Scientist: We start with a 64-residue helical minibinder against BtuD, the ATP-binding protein of vitamin B12 import.

The target is: MSAQPLLYLHNVSVAGRLSSVTVRCRPGELVHIIGPNGAGKSTLLALMAGLQPGDGEALLLGQAIAAWSARDLARVRAYLPQQHSALALMPVFQYLQLHQPSHSDAESVDAVVQQLAERLSLADKLRRPLTQLSGGEWQRVRLAAVLLQVWPTLNPSARLLLLDEPAASLDIAQRVALDALLAELCRAGVAVIASGHDLNHTLHHADRVWLMARGELMAQGATADVMQPEALSPVFGVAFTRYALDGRHWMLAQQE

The starting design is: MSEVERKVRKQVEKFLRFNPDATEEDVRQFYLLLLEELRIMGADVTDNLPAKLAEIIKEYRRRQ

In silico complex, binder last:
């Protein structure tokens, strides 16, 4: 087995937001960060992206994240922050080009852009200004951009994709398309760490789960081990029942 | 000039070329979005943003 994880956090803290978080991630893993709003998920993602300073040890490929050059960091990881309104009169294709990997040739970039646009139902939107997009279209454009940055055929140095609530504003078909794209990245060895609120989606798709509350890591491990009512109910303040149906497990919130 | 600065200049000039009716506020909002995206990618973005933007616009318009 590898002697070093891809990403290793040891006793990481951010004043008022995170307390003593210790986690690791291996290449090609799909990790979900779950927890209530205000649990520290976005702060943890920003810290792993190198955009939020903190205390403790945070290593990417064995090197402190703070020590990475901006150029080298951009080759290795992409980061989707929480969605904000698009305010610029930039066409979609220009926004995507901002995220293309360094030294990639135009024909290869165009081929991957076309593929991503088709799979995310954006093919007819490439010339559209960002300000004319719906929130769902804007989210899919943002996803296409970070996928382009780490796409294995364009960027063999890519190792990590960090996603803050990537399924927000997506319909069911679009979530399925995203799941397929992320699975392709994981199979190519790119680790994906994503936050979200759909517990059944996590139960069915994540390799590992980091359960957070109040800036602390409450549980971590293989999805099946963490996604238990006993762990989830105290964190979310809702009684859960887990049951099996058609060879799958389901997490159901109890009313009353 | 750094690689980041070259990317910024190229993208602002491209924006101006494709959006000839853009207002000063439109260009500023594009510039701020561009810098935020570069920062998210790990680029080291400096604090002298207004002066850099004004310089880029002046040079582009001189060539028109």
């Amino acid at each position: 087995m590898s002697a070093q994880p891809l990403l290793y956090l040891h006793n990481v803290s951010v004043a008022g937001r995170l307390s003593s978080v210790t986690v690791r991630c291996r290449p090609g893993e799909l990790v979900h960060i779950i927890g209530p709003n205000g649990a520290g998920k976005s702060t943890l993602l920003a810290l792993m992206a190198g955009l939020q300073p903190g205390d403790g040890e945070a290593l990417l490929l064995g090197q402190a994240i703070a020590a990475w050059s901006a150029r080298d960091l951009a080759r290795v990881r992409a980061y989707l922050p929480q969605q904000h309104s698009a305010l610029a009169l930039m066409p979609v294709f220009q926004y995507l080009q901002l995220h293309q990997p360094s030294h990639s040739d135009a024909e290869s970039v165009d081929a991957v852009v076309q593929q991503l646009a088709e799979r995310l139902s954006l093919a007819d939107k490439l010339r559209r200004p960002l300000t004319q997009l719906s929130g769902g279209e804007w989210q899919r454009v943002r996803l296409a951009a970070v996928l382009l940055q780490v796409w294995p055929t364009l960027n063999p140095s890519a190792r990590l994709l960090l996603l803050d609530e990537p399924a927000a504003s997506l319909d069911i078909a679009q979530r399925v398309a995203l799941d397929a794209l992320l699975a392709e990245l994981c199979r190519a060895g790119v680790a994906v760490i994503a936050s979200g609120h759909d517990l059944n989606h996590t139960l069915h798709h994540a390799d590992r789960v980091w359960l957070m509350a109040r800036g602390e890591l409450m549980a971590q491990g293989a999805t099946a081990d963490v996604m238990q009512p006993e762990a989830l109910s105290p964190v979310f303040g809702v009684a859960f029942t887990r049951y099996a149906l058609d060879g799958r497990h389901w997490m159901l919130a109890q009313q009353e | 000039m750094s690689e980041v600065e070259r990317k910024v200049r190229k993208q602002v000039e491209k924006f101006l070329r494709f959006n000839p009716d853009a207002t000063e506020e439109d260009v500023r909002q594009f510039y701020l979005l561009l810098l935020e995206e570069l920062r998210i990618m790990g680029a080291d973005v400096t604090d002298n943003l207004p002066a850099k933007l004004a310089e880029i616009i002046k040079e582009y318009r001189r060539r028109q």

How does it sit?

Colleague: Its first two helices face the target. On helix 1, Gln11 and Lys14 hydrogen-bond to target Gln94 and Gln97, respectively. On helix 2, Phe30 and Leu33 lie against target Met90, and Glu37, Ile40 and Met41 continue the interface. All structures, and all effects of mutations on binding, are computed rather than measured. Each mutant is compared with the template, the best design so far.

Scientist: What does I40E do, on helix 2?

Colleague: It ranks worse. Ile40 rests against target Leu51, Tyr79 and Pro81, while its backbone hydrogen-bonds to target Arg77. The mutant has no reliable placement, but a charge probably suits that largely nonpolar patch poorly.

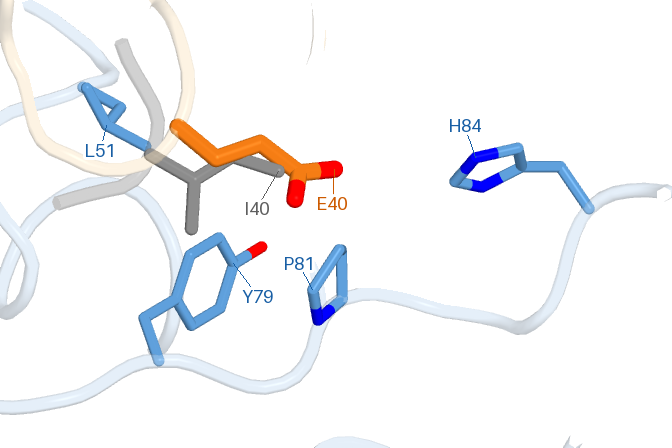
I40E beside target Leu51, Tyr79, Pro81 and His84, with the old side chain gray, the new one orange and target residues blue. Each close-up shows one of several predicted models, with close polar atoms joined by dashes; the text follows the consensus of the predictions, so the two can differ.

Scientist: And E37H with M41V, on the same helix?

Colleague: The pair ranks far worse. Glu37 hydrogen-bonds to target Tyr95 and His99, and Met41 lies against target Leu98, His99 and Gln149. The mutant's pose is uncertain, and this comparison cannot separate the two mutations.

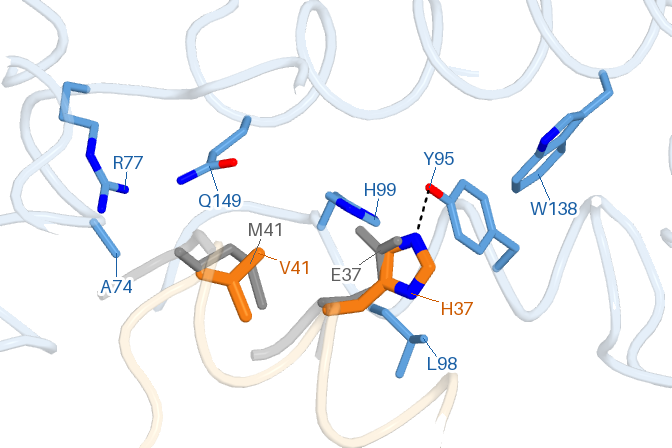
E37H and M41V with target residues including Tyr95, Leu98, His99 and Gln149.

Scientist: What about L34F, midway along helix 2?

Colleague: The ranking is about unchanged, so the template stays. Either side chain meets target Leu98, although binder Met41 loses its contact there in the mutant. The ring seems tolerated without adding anything.

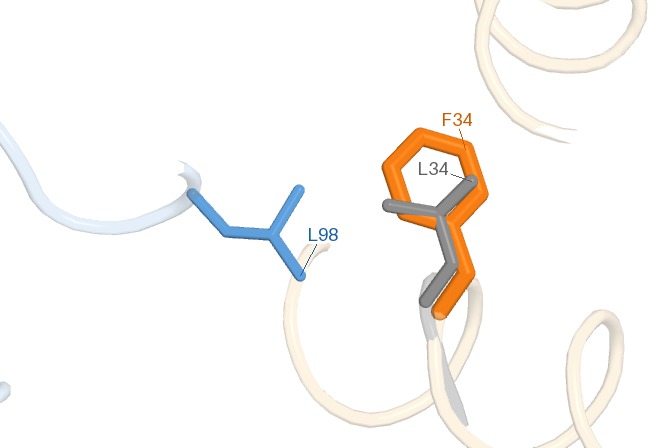
L34F beside target Leu98.

Scientist: How does E37F fare?

Colleague: It is predicted to weaken binding greatly. No dependable pose emerges, but phenylalanine cannot make glutamate's hydrogen bonds to target Tyr95 and His99, which likely matters.

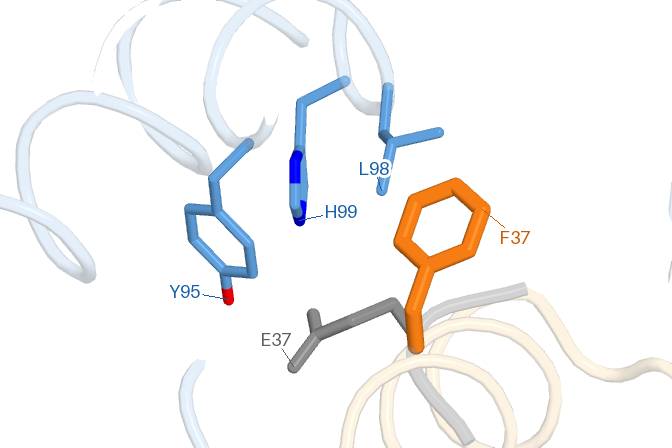
E37F with target Tyr95, Leu98 and His99.

Scientist: And F15I, on helix 1?

Colleague: That ranks worse. Phe15 leans on target Leu89. The shorter, branched isoleucine may cover it less well, though the mutant cannot be placed with confidence.

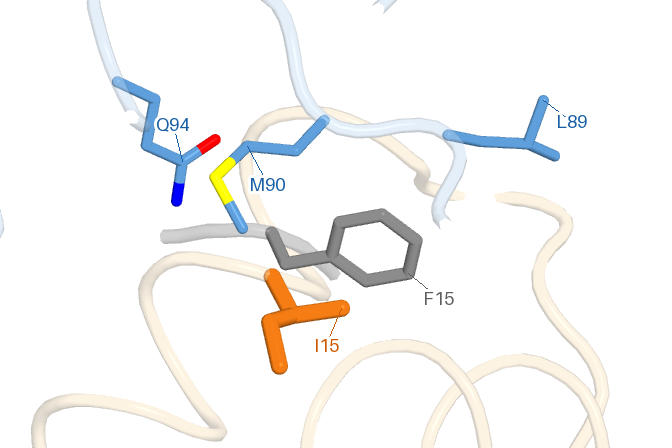
F15I laid onto the earlier design's pose, with target Leu89, Met90 and Gln94.

Scientist: Suppose R39L and I40W come together, near the end of helix 2?

Colleague: Predicted binding weakens sharply. Arg39 only grazes target Leu51, whereas Ile40 nestles against target Leu51, Tyr79 and Pro81. Tryptophan could be too bulky there, but the pose is unresolved and neither mutation is isolated.

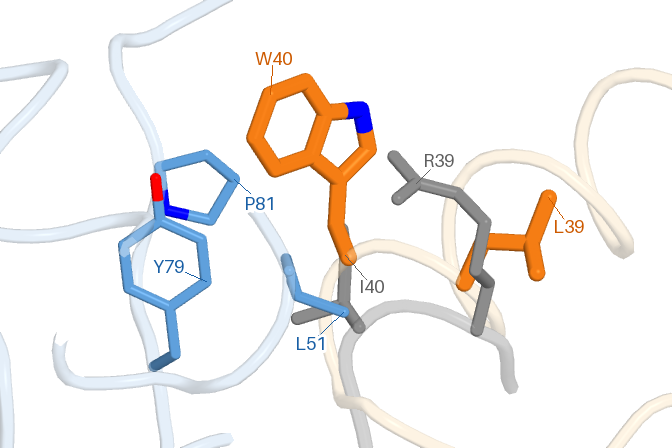
R39L and I40W near target Leu51, Tyr79 and Pro81.

Scientist: What happens with M41L?

Colleague: It ranks about level and is not kept. Leucine merely brushes target Leu98, His99 and Gln149, where methionine sits closely, while binder Gln29 gains contact with target Leu87. Those changes may offset each other.

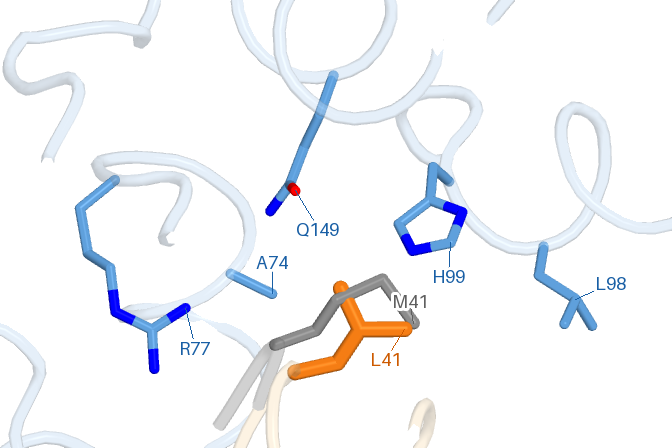
M41L among target Ala74, Arg77, Leu98, His99 and Gln149.

Scientist: How about K14E on helix 1, plus I40K?

Colleague: This mutant ranks worse, with no trustworthy pose. The mutations replace the lysine that bonds to target Gln97 and put a charge where Ile40 meets a nonpolar patch. Either could be responsible.

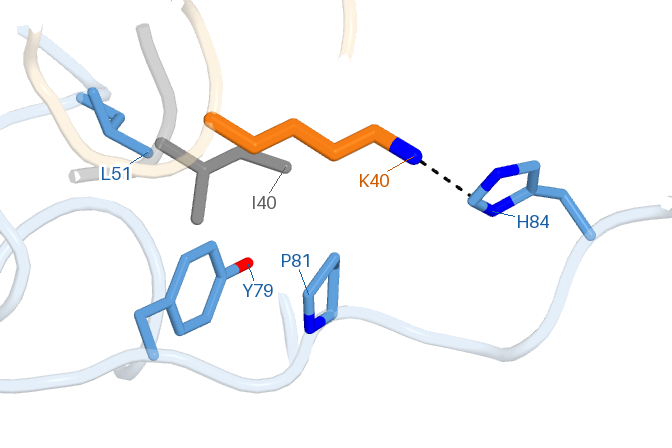
I40K near target Leu51, Tyr79, Pro81 and His84.

Scientist: And E37H alone?

Colleague: It ranks far worse, so the earlier pair's large drop does not require M41V. The placement is uncertain, but histidine, though polar, probably cannot reproduce the way a carboxylate accepts hydrogen bonds from target Tyr95 and His99.

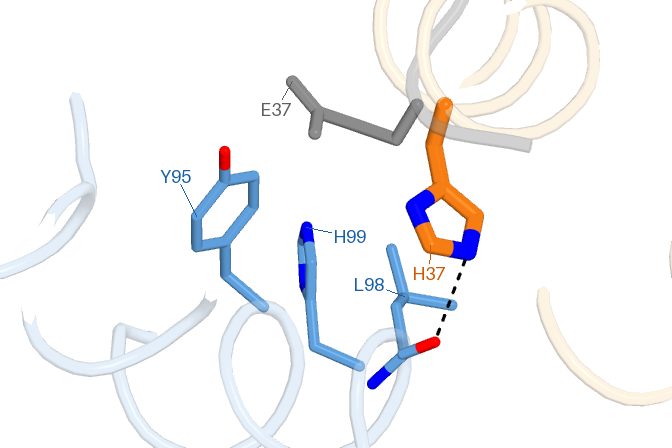
E37H with target Tyr95, Leu98 and His99.

Scientist: What of E37D with I40T?

Colleague: They are predicted to weaken binding greatly, leaving no clear pose. Aspartate keeps the charge but may fall short of target Tyr95 and His99, while threonine offers less nonpolar surface than isoleucine. Their separate effects are unknown.

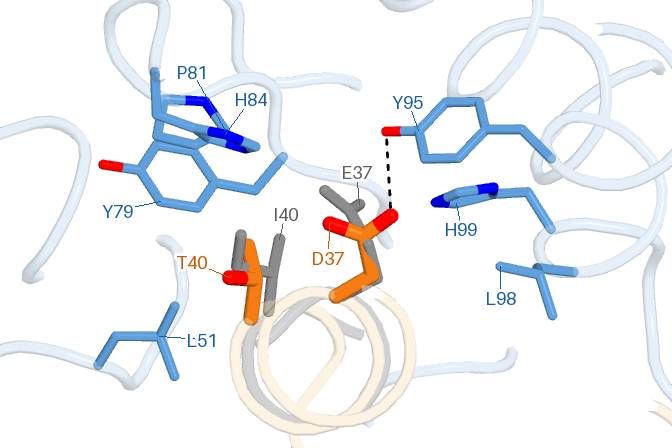
E37D and I40T with target residues including Tyr79, Pro81, Tyr95 and His99.

Scientist: How does I40M compare?

Colleague: It ranks worse, and its pose is unsettled. Since methionine is also hydrophobic, the patch at target Leu51, Tyr79 and Pro81 appears to prefer isoleucine's compact, branched shape as well as its chemistry.

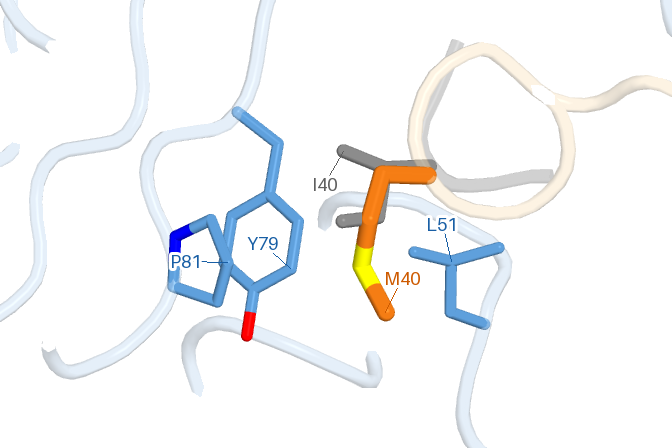
I40M beside target Leu51, Tyr79 and Pro81.

Scientist: And F15V combined with E37Y?

Colleague: That mutant ranks far worse and cannot be placed reliably. Valine offers target Leu89 less surface, and tyrosine swaps the carboxylate facing target Tyr95 and His99 for a bulky ring. Given the single mutants at these positions, both plausibly contribute.

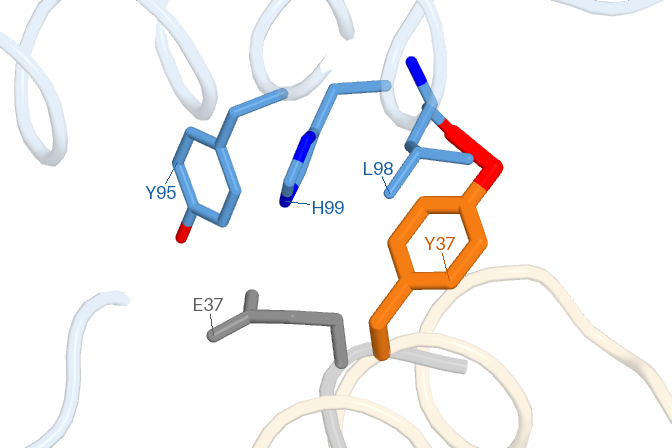
E37Y with target Tyr95, Leu98 and His99.

Scientist: What does F18L do, at the end of helix 1?

Colleague: It ranks better and becomes the template. Phe18 has no consistent partner, whereas Leu18 settles against target Phe93. The smaller side chain may fit where the ring does not.

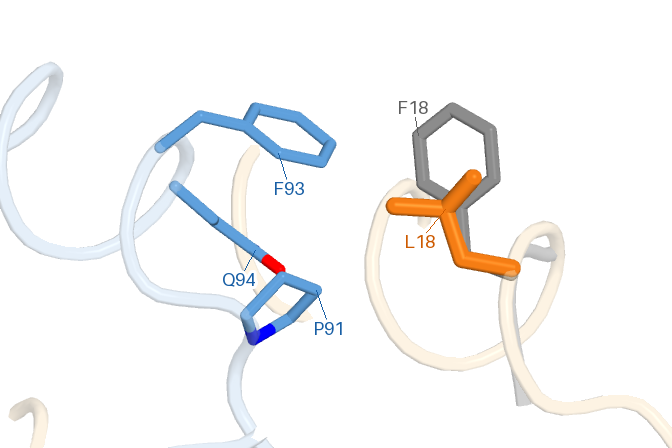
F18L near target Pro91, Phe93 and Gln94.

Scientist: On that template, what about D44Y, in the loop after helix 2?

Colleague: It is predicted to weaken binding, so Asp44 stays. Aspartate skims target Ala70 and tyrosine makes fuller contact with it, so the contacts do not explain the result.

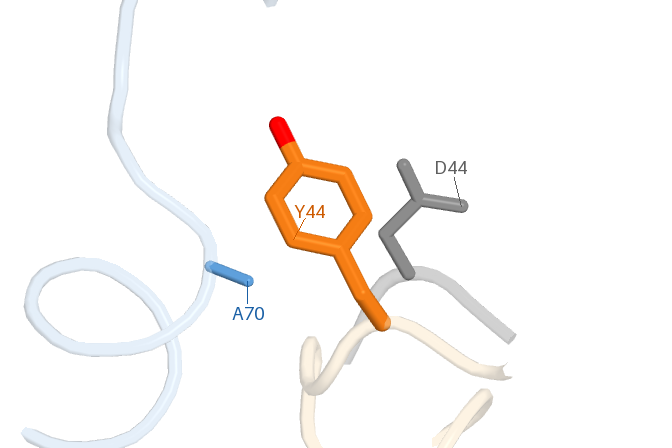
D44Y beside target Ala70.

Scientist: And F30Q, on helix 2?

Colleague: It ranks worse and is dropped. In this template Phe30 touches target Met90 and Gln94; Gln30 meets target Leu89 instead, and the binder shifts. Binder Leu34 gains target Ala88, Met90 and Tyr95, but binder Lys7 and Gln11 lose contact with target Leu98, and Gln11 loses a backbone hydrogen bond to target Gln94. The ring probably helps set the binder's orientation.

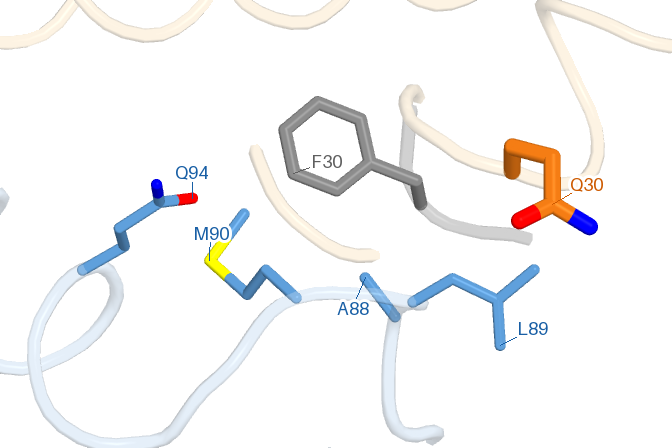
F30Q among target Ala88, Leu89, Met90 and Gln94.

Scientist: How does K14L fare?

Colleague: It is predicted to strengthen binding, and joins F18L in the template. Leucine gives up the hydrogen bond to target Gln97 but still lies against target Gln94. Binder Leu18 now reaches target Pro91, and Glu37 regains close contact with target Leu98 and His99. Snugger packing may outweigh the lost bond.

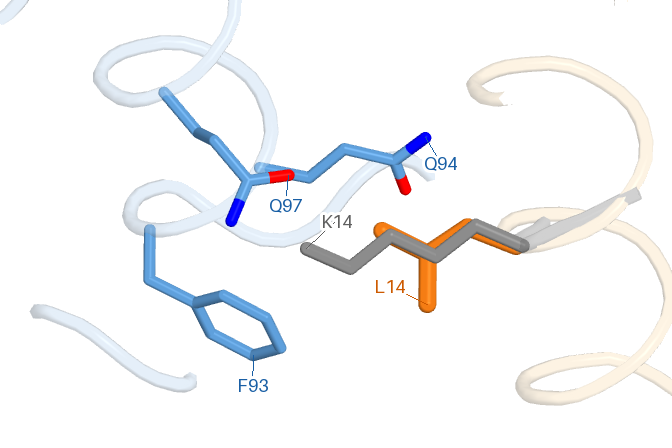
K14L near target Phe93, Gln94 and Gln97.

Scientist: What about D26E on helix 2, with K52M on helix 3?

Colleague: Together they rank better, and both are kept. Glu26 touches target Leu89 as aspartate does, and neither residue at position 52 has a lasting target contact. Binder Phe15 gains target Met90, which may help, but neither mutation can be credited alone.

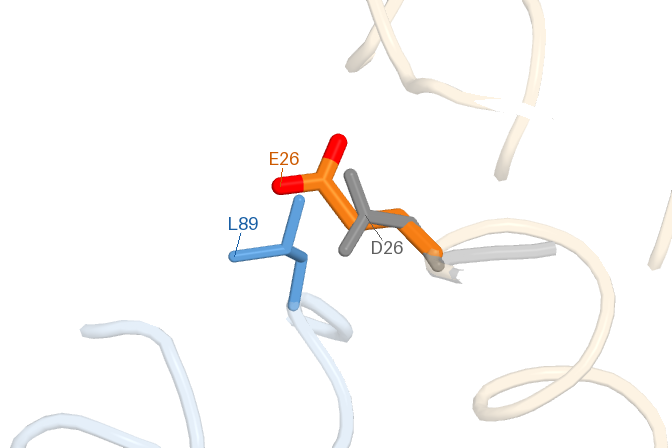
D26E beside target Leu89.

Scientist: Which design is best overall?

Colleague: The one carrying K14L, F18L, D26E and K52M. It ranks far better than the start, and its interface is predicted with confidence.

Its sequence is: MSEVERKVRKQVELFLRLNPDATEEEVRQFYLLLLEELRIMGADVTDNLPAMLAEIIKEYRRRQ

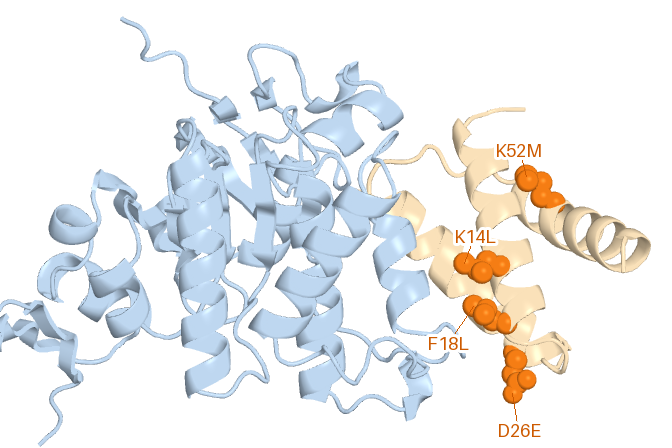
The whole final complex, with the target pale blue, the binder pale orange and side chains that differ from the start as orange spheres.

Scientist: So what does this target want from a binder?

Colleague: Above all, the predictions favor glutamate at binder position 37, hydrogen-bonding to target Tyr95 and His99, and isoleucine at 40, against target Tyr79 and Pro81. Every mutant replacing Glu37 ranks far worse, and every one replacing Ile40 also falls behind.

They also favor phenylalanines at 15 and 30 over the target loop holding Leu89 and Met90, and leucines at 14 and 18 against target Pro91, Phe93 and Gln94. Glu26 and Met52 are supported only as a pair. Near target Leu98 there is some latitude, with phenylalanine tolerated at 34 and leucine at 41.

The predictions argue against rings at 37, charged or longer side chains at 40, smaller branched ones at 15, glutamine at 30 and tyrosine at 44.